Substitutions in a minibinder against dTDP-4-amino-4,6-dideoxygalactose transaminase

A proline, set where a largely hydrophobic loop runs into a helix, marked the binding site on the bacterial enzyme dTDP-4-amino-4,6-dideoxygalactose transaminase. The structures and binding effects described here, however believable, were all computed and never measured.

Target sequence: MEIGGYIELEKSNKKMLYADKILLNAGRNCLKYIIKAKNIQKIYLPYFLCDSVRDACKDEYINIAYYHISDNFLPKSIELQHDEWIYVVNYYGQLSNQKLEELHNEFSGRMIVDNAQAYFQEPVIGIDTLYTCRKFFGVADGAILSTSQLMTSELSKDESFQHMNFLLGRFERSASEFYGEYAENNKRFKNEPIKKMSELTKNLLNGIDYEFVKEARTTNFNYLHQQLKDINLLTVTKVEGAFAYPLMIENAAEIRKQLIAKKIYIPLLWPNVLDDVEEDSLEYQLALNILPLPCDQRYGVKEMDIIVSEIMNQLRL

Starting 64-residue binder: MTEEEIQEALNSPLFQEEMATSTGKKLAKINFGVILDKGDIDKMSLEDKEVLVLEARITFSQKF

Backbone model:
Amino acid sequence: MEIGGYIELEKSNKKMLYADKILLNAGRNCLKYIIKAKNIQKIYLPYFLCDSVRDACKDEYINIAYYHISDNFLPKSIELQHDEWIYVVNYYGQLSNQKLEELHNEFSGRMIVDNAQAYFQEPVIGIDTLYTCRKFFGVADGAILSTSQLMTSELSKDESFQHMNFLLGRFERSASEFYGEYAENNKRFKNEPIKKMSELTKNLLNGIDYEFVKEARTTNFNYLHQQLKDINLLTVTKVEGAFAYPLMIENAAEIRKQLIAKKIYIPLLWPNVLDDVEEDSLEYQLALNILPLPCDQRYGVKEMDIIVSEIMNQLRL
Amino acid sequence: MTEEEIQEALNSPLFQEEMATSTGKKLAKINFGVILDKGDIDKMSLEDKEVLVLEARITFSQKF
Repeated sequence: MEIGGYIELEKSNKKMLYADKILLNAGRNCLKYIIKAKNIQKIYLPYFLCDSVRDACKDEYINIAYYHISDNFLPKSIELQHDEWIYVVNYYGQLSNQKLEELHNEFSGRMIVDNAQAYFQEPVIGIDTLYTCRKFFGVADGAILSTSQLMTSELSKDESFQHMNFLLGRFERSASEFYGEYAENNKRFKNEPIKKMSELTKNLLNGIDYEFVKEARTTNFNYLHQQLKDINLLTVTKVEGAFAYPLMIENAAEIRKQLIAKKIYIPLLWPNVLDDVEEDSLEYQLALNILPLPCDQRYGVKEMDIIVSEIMNQLRL
Repeated sequence: MTEEEIQEALNSPLFQEEMATSTGKKLAKINFGVILDKGDIDKMSLEDKEVLVLEARITFSQKF
């Protein structure tokens, strides 16, 4: 124990959401944790998914199969055989907890829920559920796992103090200067063993004003939805504390380029899907034609209106 | 971004790695037609070069 000397980074006296859950270093490691703890041998992944999830499954040497989804983000035409599991993604928070309970019963309890895009949706008790903290907050590591089955082995603690520079630089300068460091931090989790969330990330998450974040995201999402629902090819349900607003339109690739040219940064989620499925599949069209519009706590309705106005301008041309 | 920053990004190992993948090539074809080599990129306007860099960064950073 050390007493005196210079003072470290200030500690929060508040508690993060889900402080009572299993706090791990990365979302992919939440999945590996469940695979090990439940002795999973075969899992169904949706085609509409980031390739890092299947990479995590490959690292665990389990059998992988795939399923298609509908345009309301529900699994299509899938029936699990004995001891097979399904990985269900809560895309844009569009699957309510009631729906997740129905799916869990349908799959005889052999279901994992990926809530990486639904941070403010509480896990259903008895359903294995994971969250990825950096999808919503400026942290270098961190994921949250709700599960009833604990691994028997002890986990070491991750450390993120050497991986904070891109966050600090983004705070005082520009994102472009620190992009390389951001990308390197994301890559490190490919080879990182399952570890507990770093003390630094726990402290940062403790200090977040969750009511403010939830309200800001909800207000922004509702504004975007009110303005865009009539042109959206998706039927979108309102959600609180949203990840992003999913606008599906024809010719979205051109509109995304025009938005990026105006410094409105819209990713294609997920580029691997364009290789993984045929062009006439729904998942290809979802990847190509959904614009995930930013609605996060950095912005208010003024910025949302800028996004809407630019989209409407592009559509009239 | 300045012209120098855009050129530095286009030449960076990270950008080259991302765009060399099958997925990166398909994305470039969808968004900008066929961009198969440095000569094709060099012919792009500065604005299109910047969008190419930003598109790659935004899209390839979206991992699990």

The binder's third helix lay against that proline, target P271, and its neighbours L274 and D275. Its fifth helix crossed target I260 and the loop from Y265 to L269, and its tail reached target D51 and K135. Each candidate carried one substitution and was compared with the parent, the best design up to that point.

N31T, in the binder's third helix, ranked better than the starting design. The asparagine had made a backbone hydrogen bond to target K257, whereas the threonine rested against that lysine, and binder K26 gained packing against target D275. Threonine's methyl group may have suited the hydrocarbon stem of the lysine. This candidate became the parent.

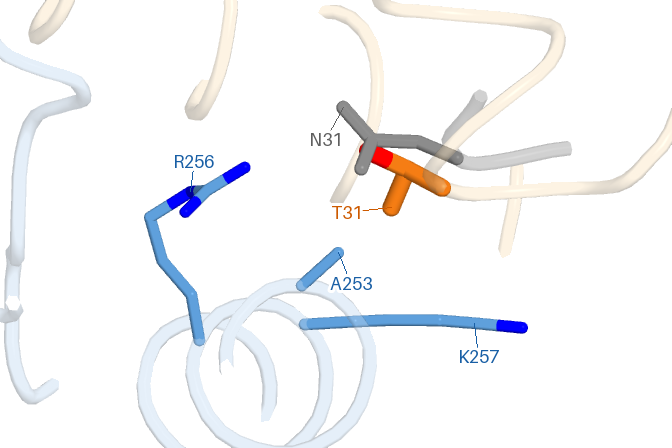
N31T beside target A253, R256 and K257, with the old side chain in gray, the new one in orange and target residues in blue. The close-ups each come from a single predicted structure, whose polar contacts are dashed; the discussion ignores those that don't recur across predictions.

With F32R, one position along, the modelled interaction got far weaker. The phenylalanine ring had leaned on target K257, and arginine replaced that contact with a positive charge close to the lysine's own. Lost packing and repulsion probably both contributed, and F32 stayed.

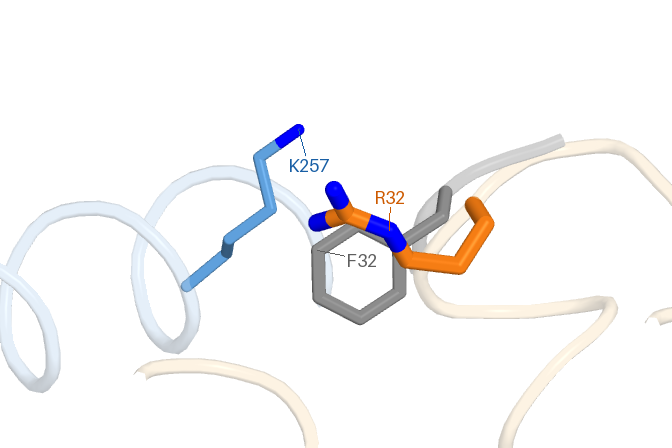
F32R next to target K257.

Q62L, in the binder's tail, ranked worse and was dropped. Leucine touched target P267 and L269 just as glutamine had, and binder S61 even gained a backbone hydrogen bond to target N186. The contacts did not explain the decline, although they showed that a greasier side chain found no new partner here.

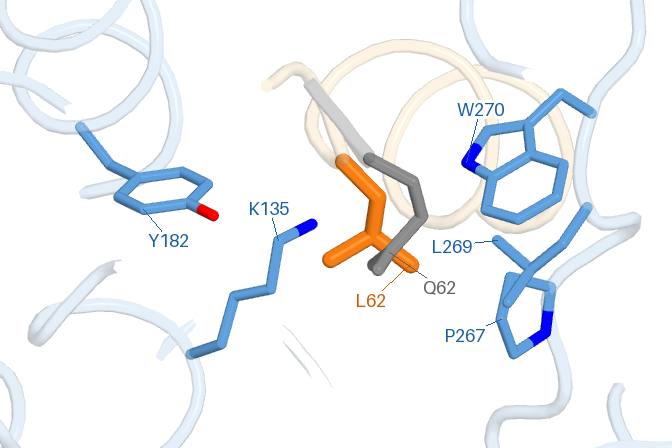
Q62L among target K135, Y182, P267, L269 and W270.

T59S, in the fifth helix, made the modelled interaction stronger. Serine kept the hydrogen bond to the backbone of target L268 and the contact with P271, giving up only threonine's packing against L268. Elsewhere, binder Q62 gained a backbone hydrogen bond to target W270, and binder L54 added contact with target Y265. Removing the methyl while keeping the hydroxyl may have let the helix settle more comfortably on the loop. The parent now carried N31T+T59S.

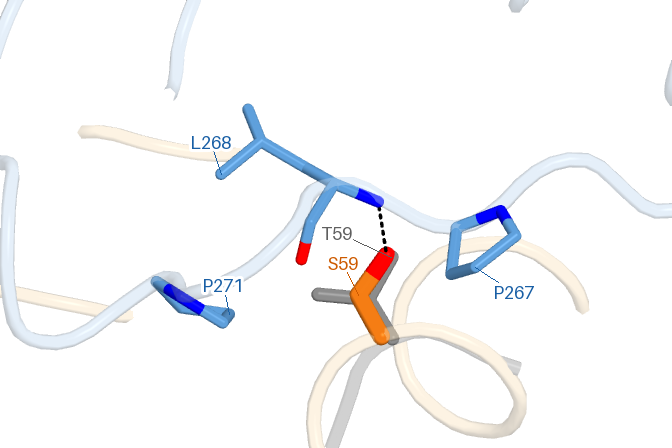
T59S against target P267, L268 and P271.

T23E, in the third helix, left the ranking about where it was. Threonine had touched target P271 and hydrogen-bonded to D275 through both backbone and side chain. Glutamate lost those bonds and sat near the like charges of target D51 and D275, but it lay against P271 and N272, and binder D48 formed a salt bridge with target K257. Gains and losses may have cancelled, and the parent kept T23.

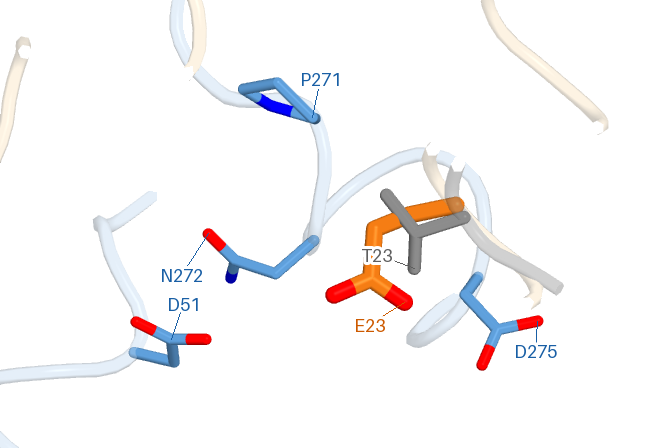
T23E with target D51, P271, N272 and D275.

The T31F candidate ranked worse. The ring left threonine's partner, target K257, for A253, R256 and L268. Contacts shifted along the third helix: binder L27 moved from target L268 to P271, while binder K26 and I30 lost their packing against target D275 and L274 respectively. The bulky ring seemed to win its contacts at its neighbours' expense, and T31 was retained.

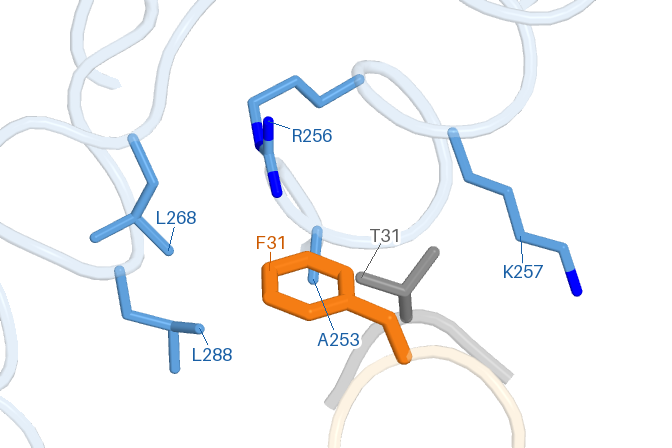
T31F among target A253, R256, K257, L268 and L288.

S22R, also in the third helix, made no appreciable difference to the modelled interaction. Serine's hydrogen bond to target D275 gave way to a salt bridge and packing with the same aspartate, and binder R57 gained a backbone hydrogen bond to target Y179. Either polar partner appeared to satisfy the aspartate, and the substitution was not carried forward.

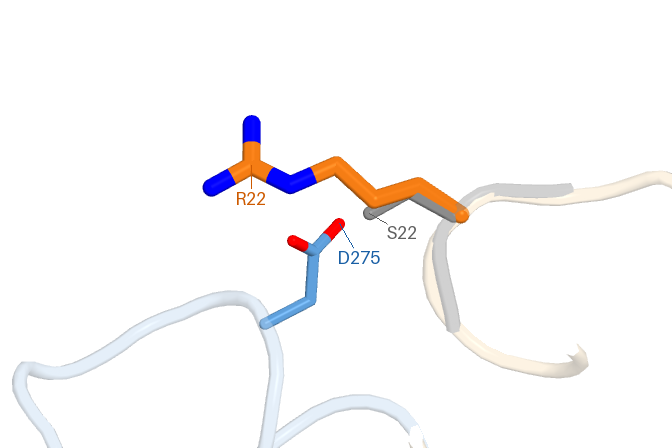
S22R beside target D275.

Q62D ranked about level with the parent and was not kept. In the tail, aspartate preserved the contact with target L269 and the backbone hydrogen bond to W270, and it exchanged packing against P267 for a salt bridge with K135. Taken with the leucine result, this suggested that the position preferred a polar side chain, perhaps because the target lysine lay so near.

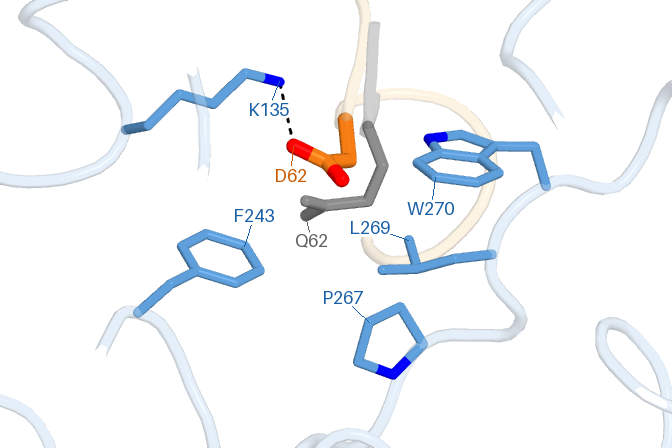
Q62D among target K135, F243, P267, L269 and W270.

S59Y weakened the modelled interaction greatly. Tyrosine still touched target P271, but the hydrogen bond to the L268 backbone disappeared. Binder L14, E55 and F60 also lost their packing against target Y179, I260 and P271 respectively. A new hydrogen bond from binder T31 to target R256, and contacts from binder F64 to target N186 and K187, did not compensate. The ring was probably too large to place its hydroxyl where serine's had been, and S59 stayed.

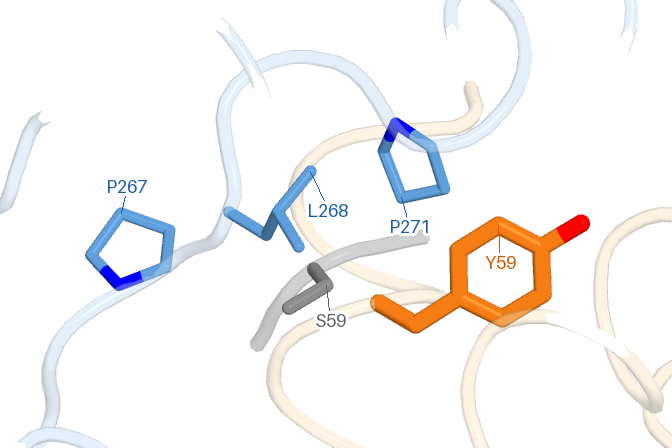
S59Y against target P267, L268 and P271.

After K26Q, in the third helix, the ranking was essentially unchanged. Lysine had lain against target L274 and D275, hydrogen-bonding to the backbone of the first and forming a salt bridge with the second. Glutamine only grazed these residues and target Y284. Binder T31 gained a hydrogen bond to target R256, which may have offset the loss, or the lysine's contacts may have been worth less than they looked. The parent kept K26.

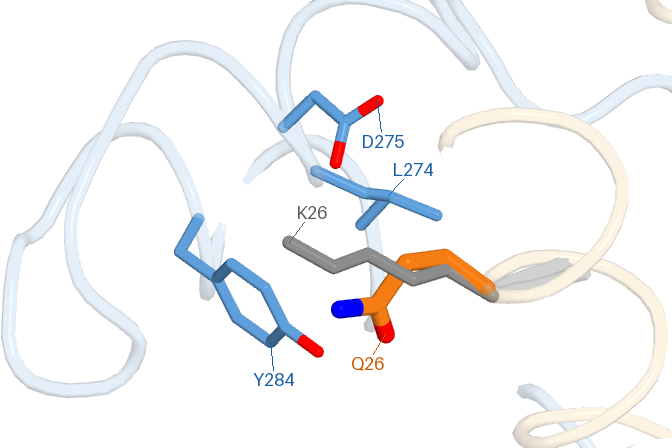
K26Q near target L274, D275 and Y284.

S59R ranked worse than the parent and was set aside. Like tyrosine, arginine stayed against target P271 without the hydrogen bond to L268. Binder D48 gained a salt bridge with target K257, and binder L54 and E55 gained packing against target K263 and R256. In the third helix, however, K26, L27 and I30 lost packing against target D275, L268 and L274. A long side chain here again appeared to disturb the fit well beyond its own position.

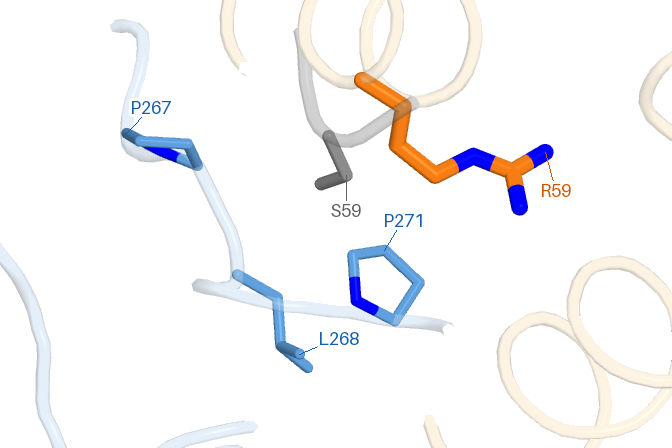
S59R against target P267, L268 and P271.

With S59G the candidate ranked far worse, so serine remained. Glycine held no lasting contact with the target, and binder E55, I58 and F60 lost packing against target I260, I266 and P271. New contacts from binder L27, D48 and S61 did not make up for this. Small size alone was evidently insufficient, and serine's likely advantage was that it combined little bulk with a hydroxyl able to reach the target backbone.

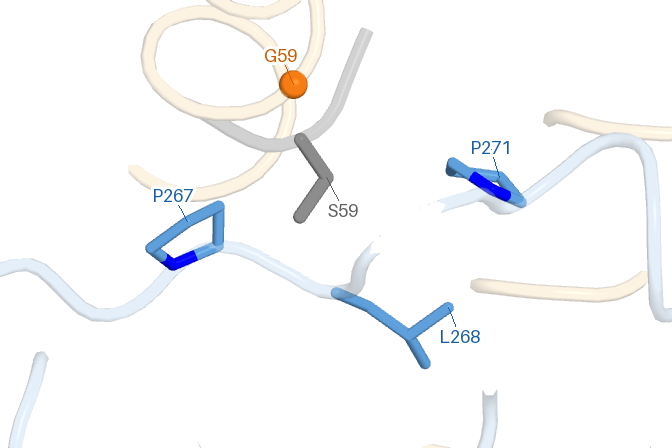
S59G beside target P267, L268 and P271.

L27P made the modelled interaction much weaker and was discarded. Leucine had rested on target L268, while proline found no stable partner. Nearby, binder S22 lost its hydrogen bond to target D275, and binder T23 lost both its backbone bond to D275 and its contact with P271. The second helix gained contacts with target Y179, A183 and K187, suggesting a shifted pose. Proline lacks the amide hydrogen that a helix relies on, so it may have distorted the third helix.

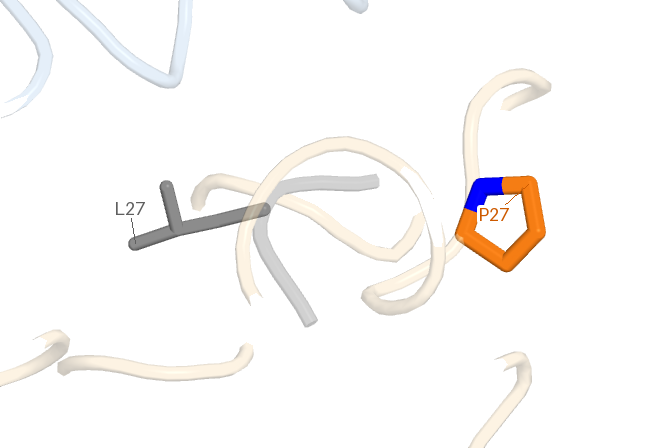
L27P, with the old binder laid onto the new pose and no target residue close enough to be drawn.

L27V ranked worse, leaving leucine in place. Valine touched target P271 instead of L268, and binder K26 lost its packing against target L274. Hydrophobic character alone did not seem enough: valine is shorter than leucine and less at home in a helix, and like proline it failed to reach target L268.

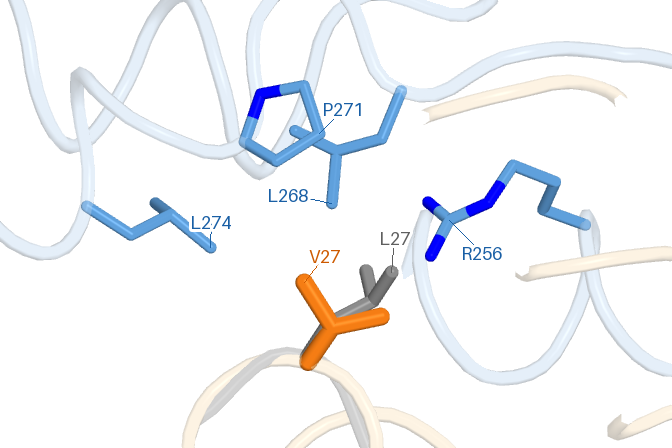
L27V among target R256, L268, P271 and L274.

R57M, in the fifth helix, neither strengthened nor weakened the modelled interaction noticeably. Methionine lay against target Y179 as arginine had, and binder F64 picked up contacts with target Y87 and D114. The tyrosine apparently needed only a long side chain to rest against, with or without a charge. The parent kept R57.

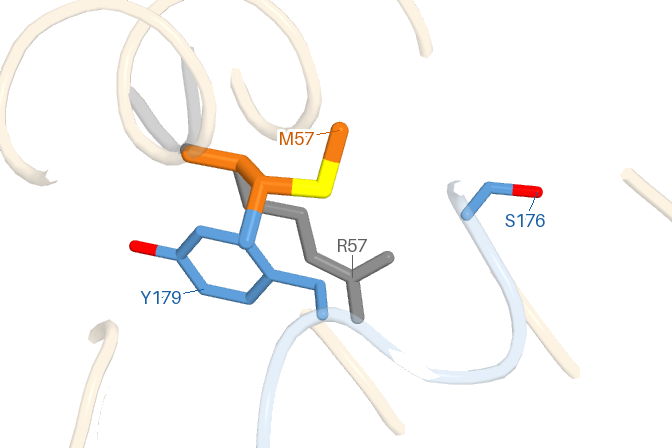
R57M near target S176 and Y179.

L54Q, in the same helix, ranked better and was carried forward. Leucine had touched target I260 and Y265, and glutamine kept only Y265. Binder T31 gained a hydrogen bond to target R256 and binder R57 a backbone hydrogen bond to target Y179, while binder L14 and E55 lost packing against target Y179 and I260. A small shift in the binder's seating may have helped, but each new bond had also appeared in candidates that did not improve, so the contacts left the gain partly unexplained.

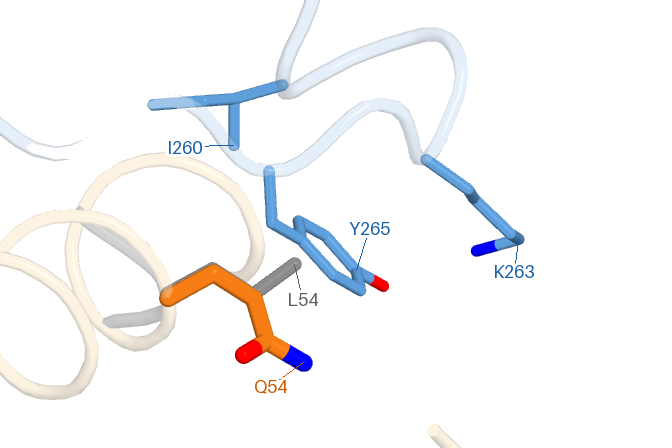
L54Q beside target I260, K263 and Y265.

The best design overall was N31T+L54Q+T59S. It ranked far better than the starting design, and its interface was predicted with confidence.

Final sequence: MTEEEIQEALNSPLFQEEMATSTGKKLAKITFGVILDKGDIDKMSLEDKEVLVQEARISFSQKF

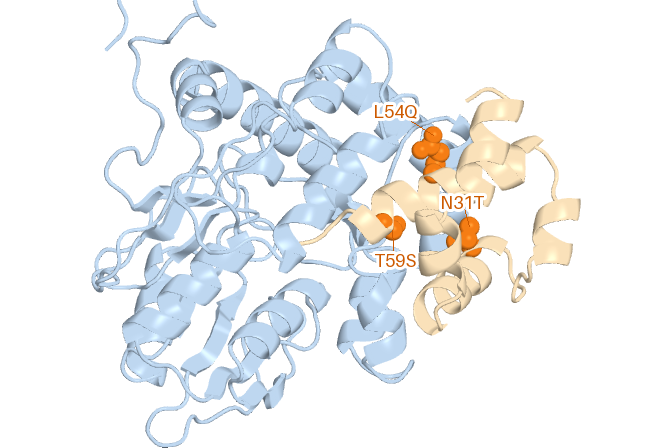
The whole final complex, with the target in pale blue, the binder in pale orange and the side chains changed by N31T+L54Q+T59S as orange spheres.

The predictions favored a small hydroxyl side chain at binder position 59, hydrogen-bonded to the backbone of target L268 and tucked against P271, with serine ahead of threonine. In the third helix they favored leucine at 27 to reach target L268, compact threonine at 31 beside target R256 and K257, and phenylalanine at 32 against K257. Glutamine was preferred to leucine at binder positions 54 and 62, and aspartate served about as well at 62. Binder positions 22, 23, 26 and 57 each tolerated the one alternative tried.

The rest of the modelled interface included hydrophobic contacts from binder I30, V51, I58, F60 and F64, and salt bridges from binder E50, E55 and K63 to target K263, R256 and D51, although none of these binder positions was varied. The predictions argued against glycine or a large side chain at 59, proline or valine at 27, a bulky ring at 31, and a positive charge at 32 facing target K257.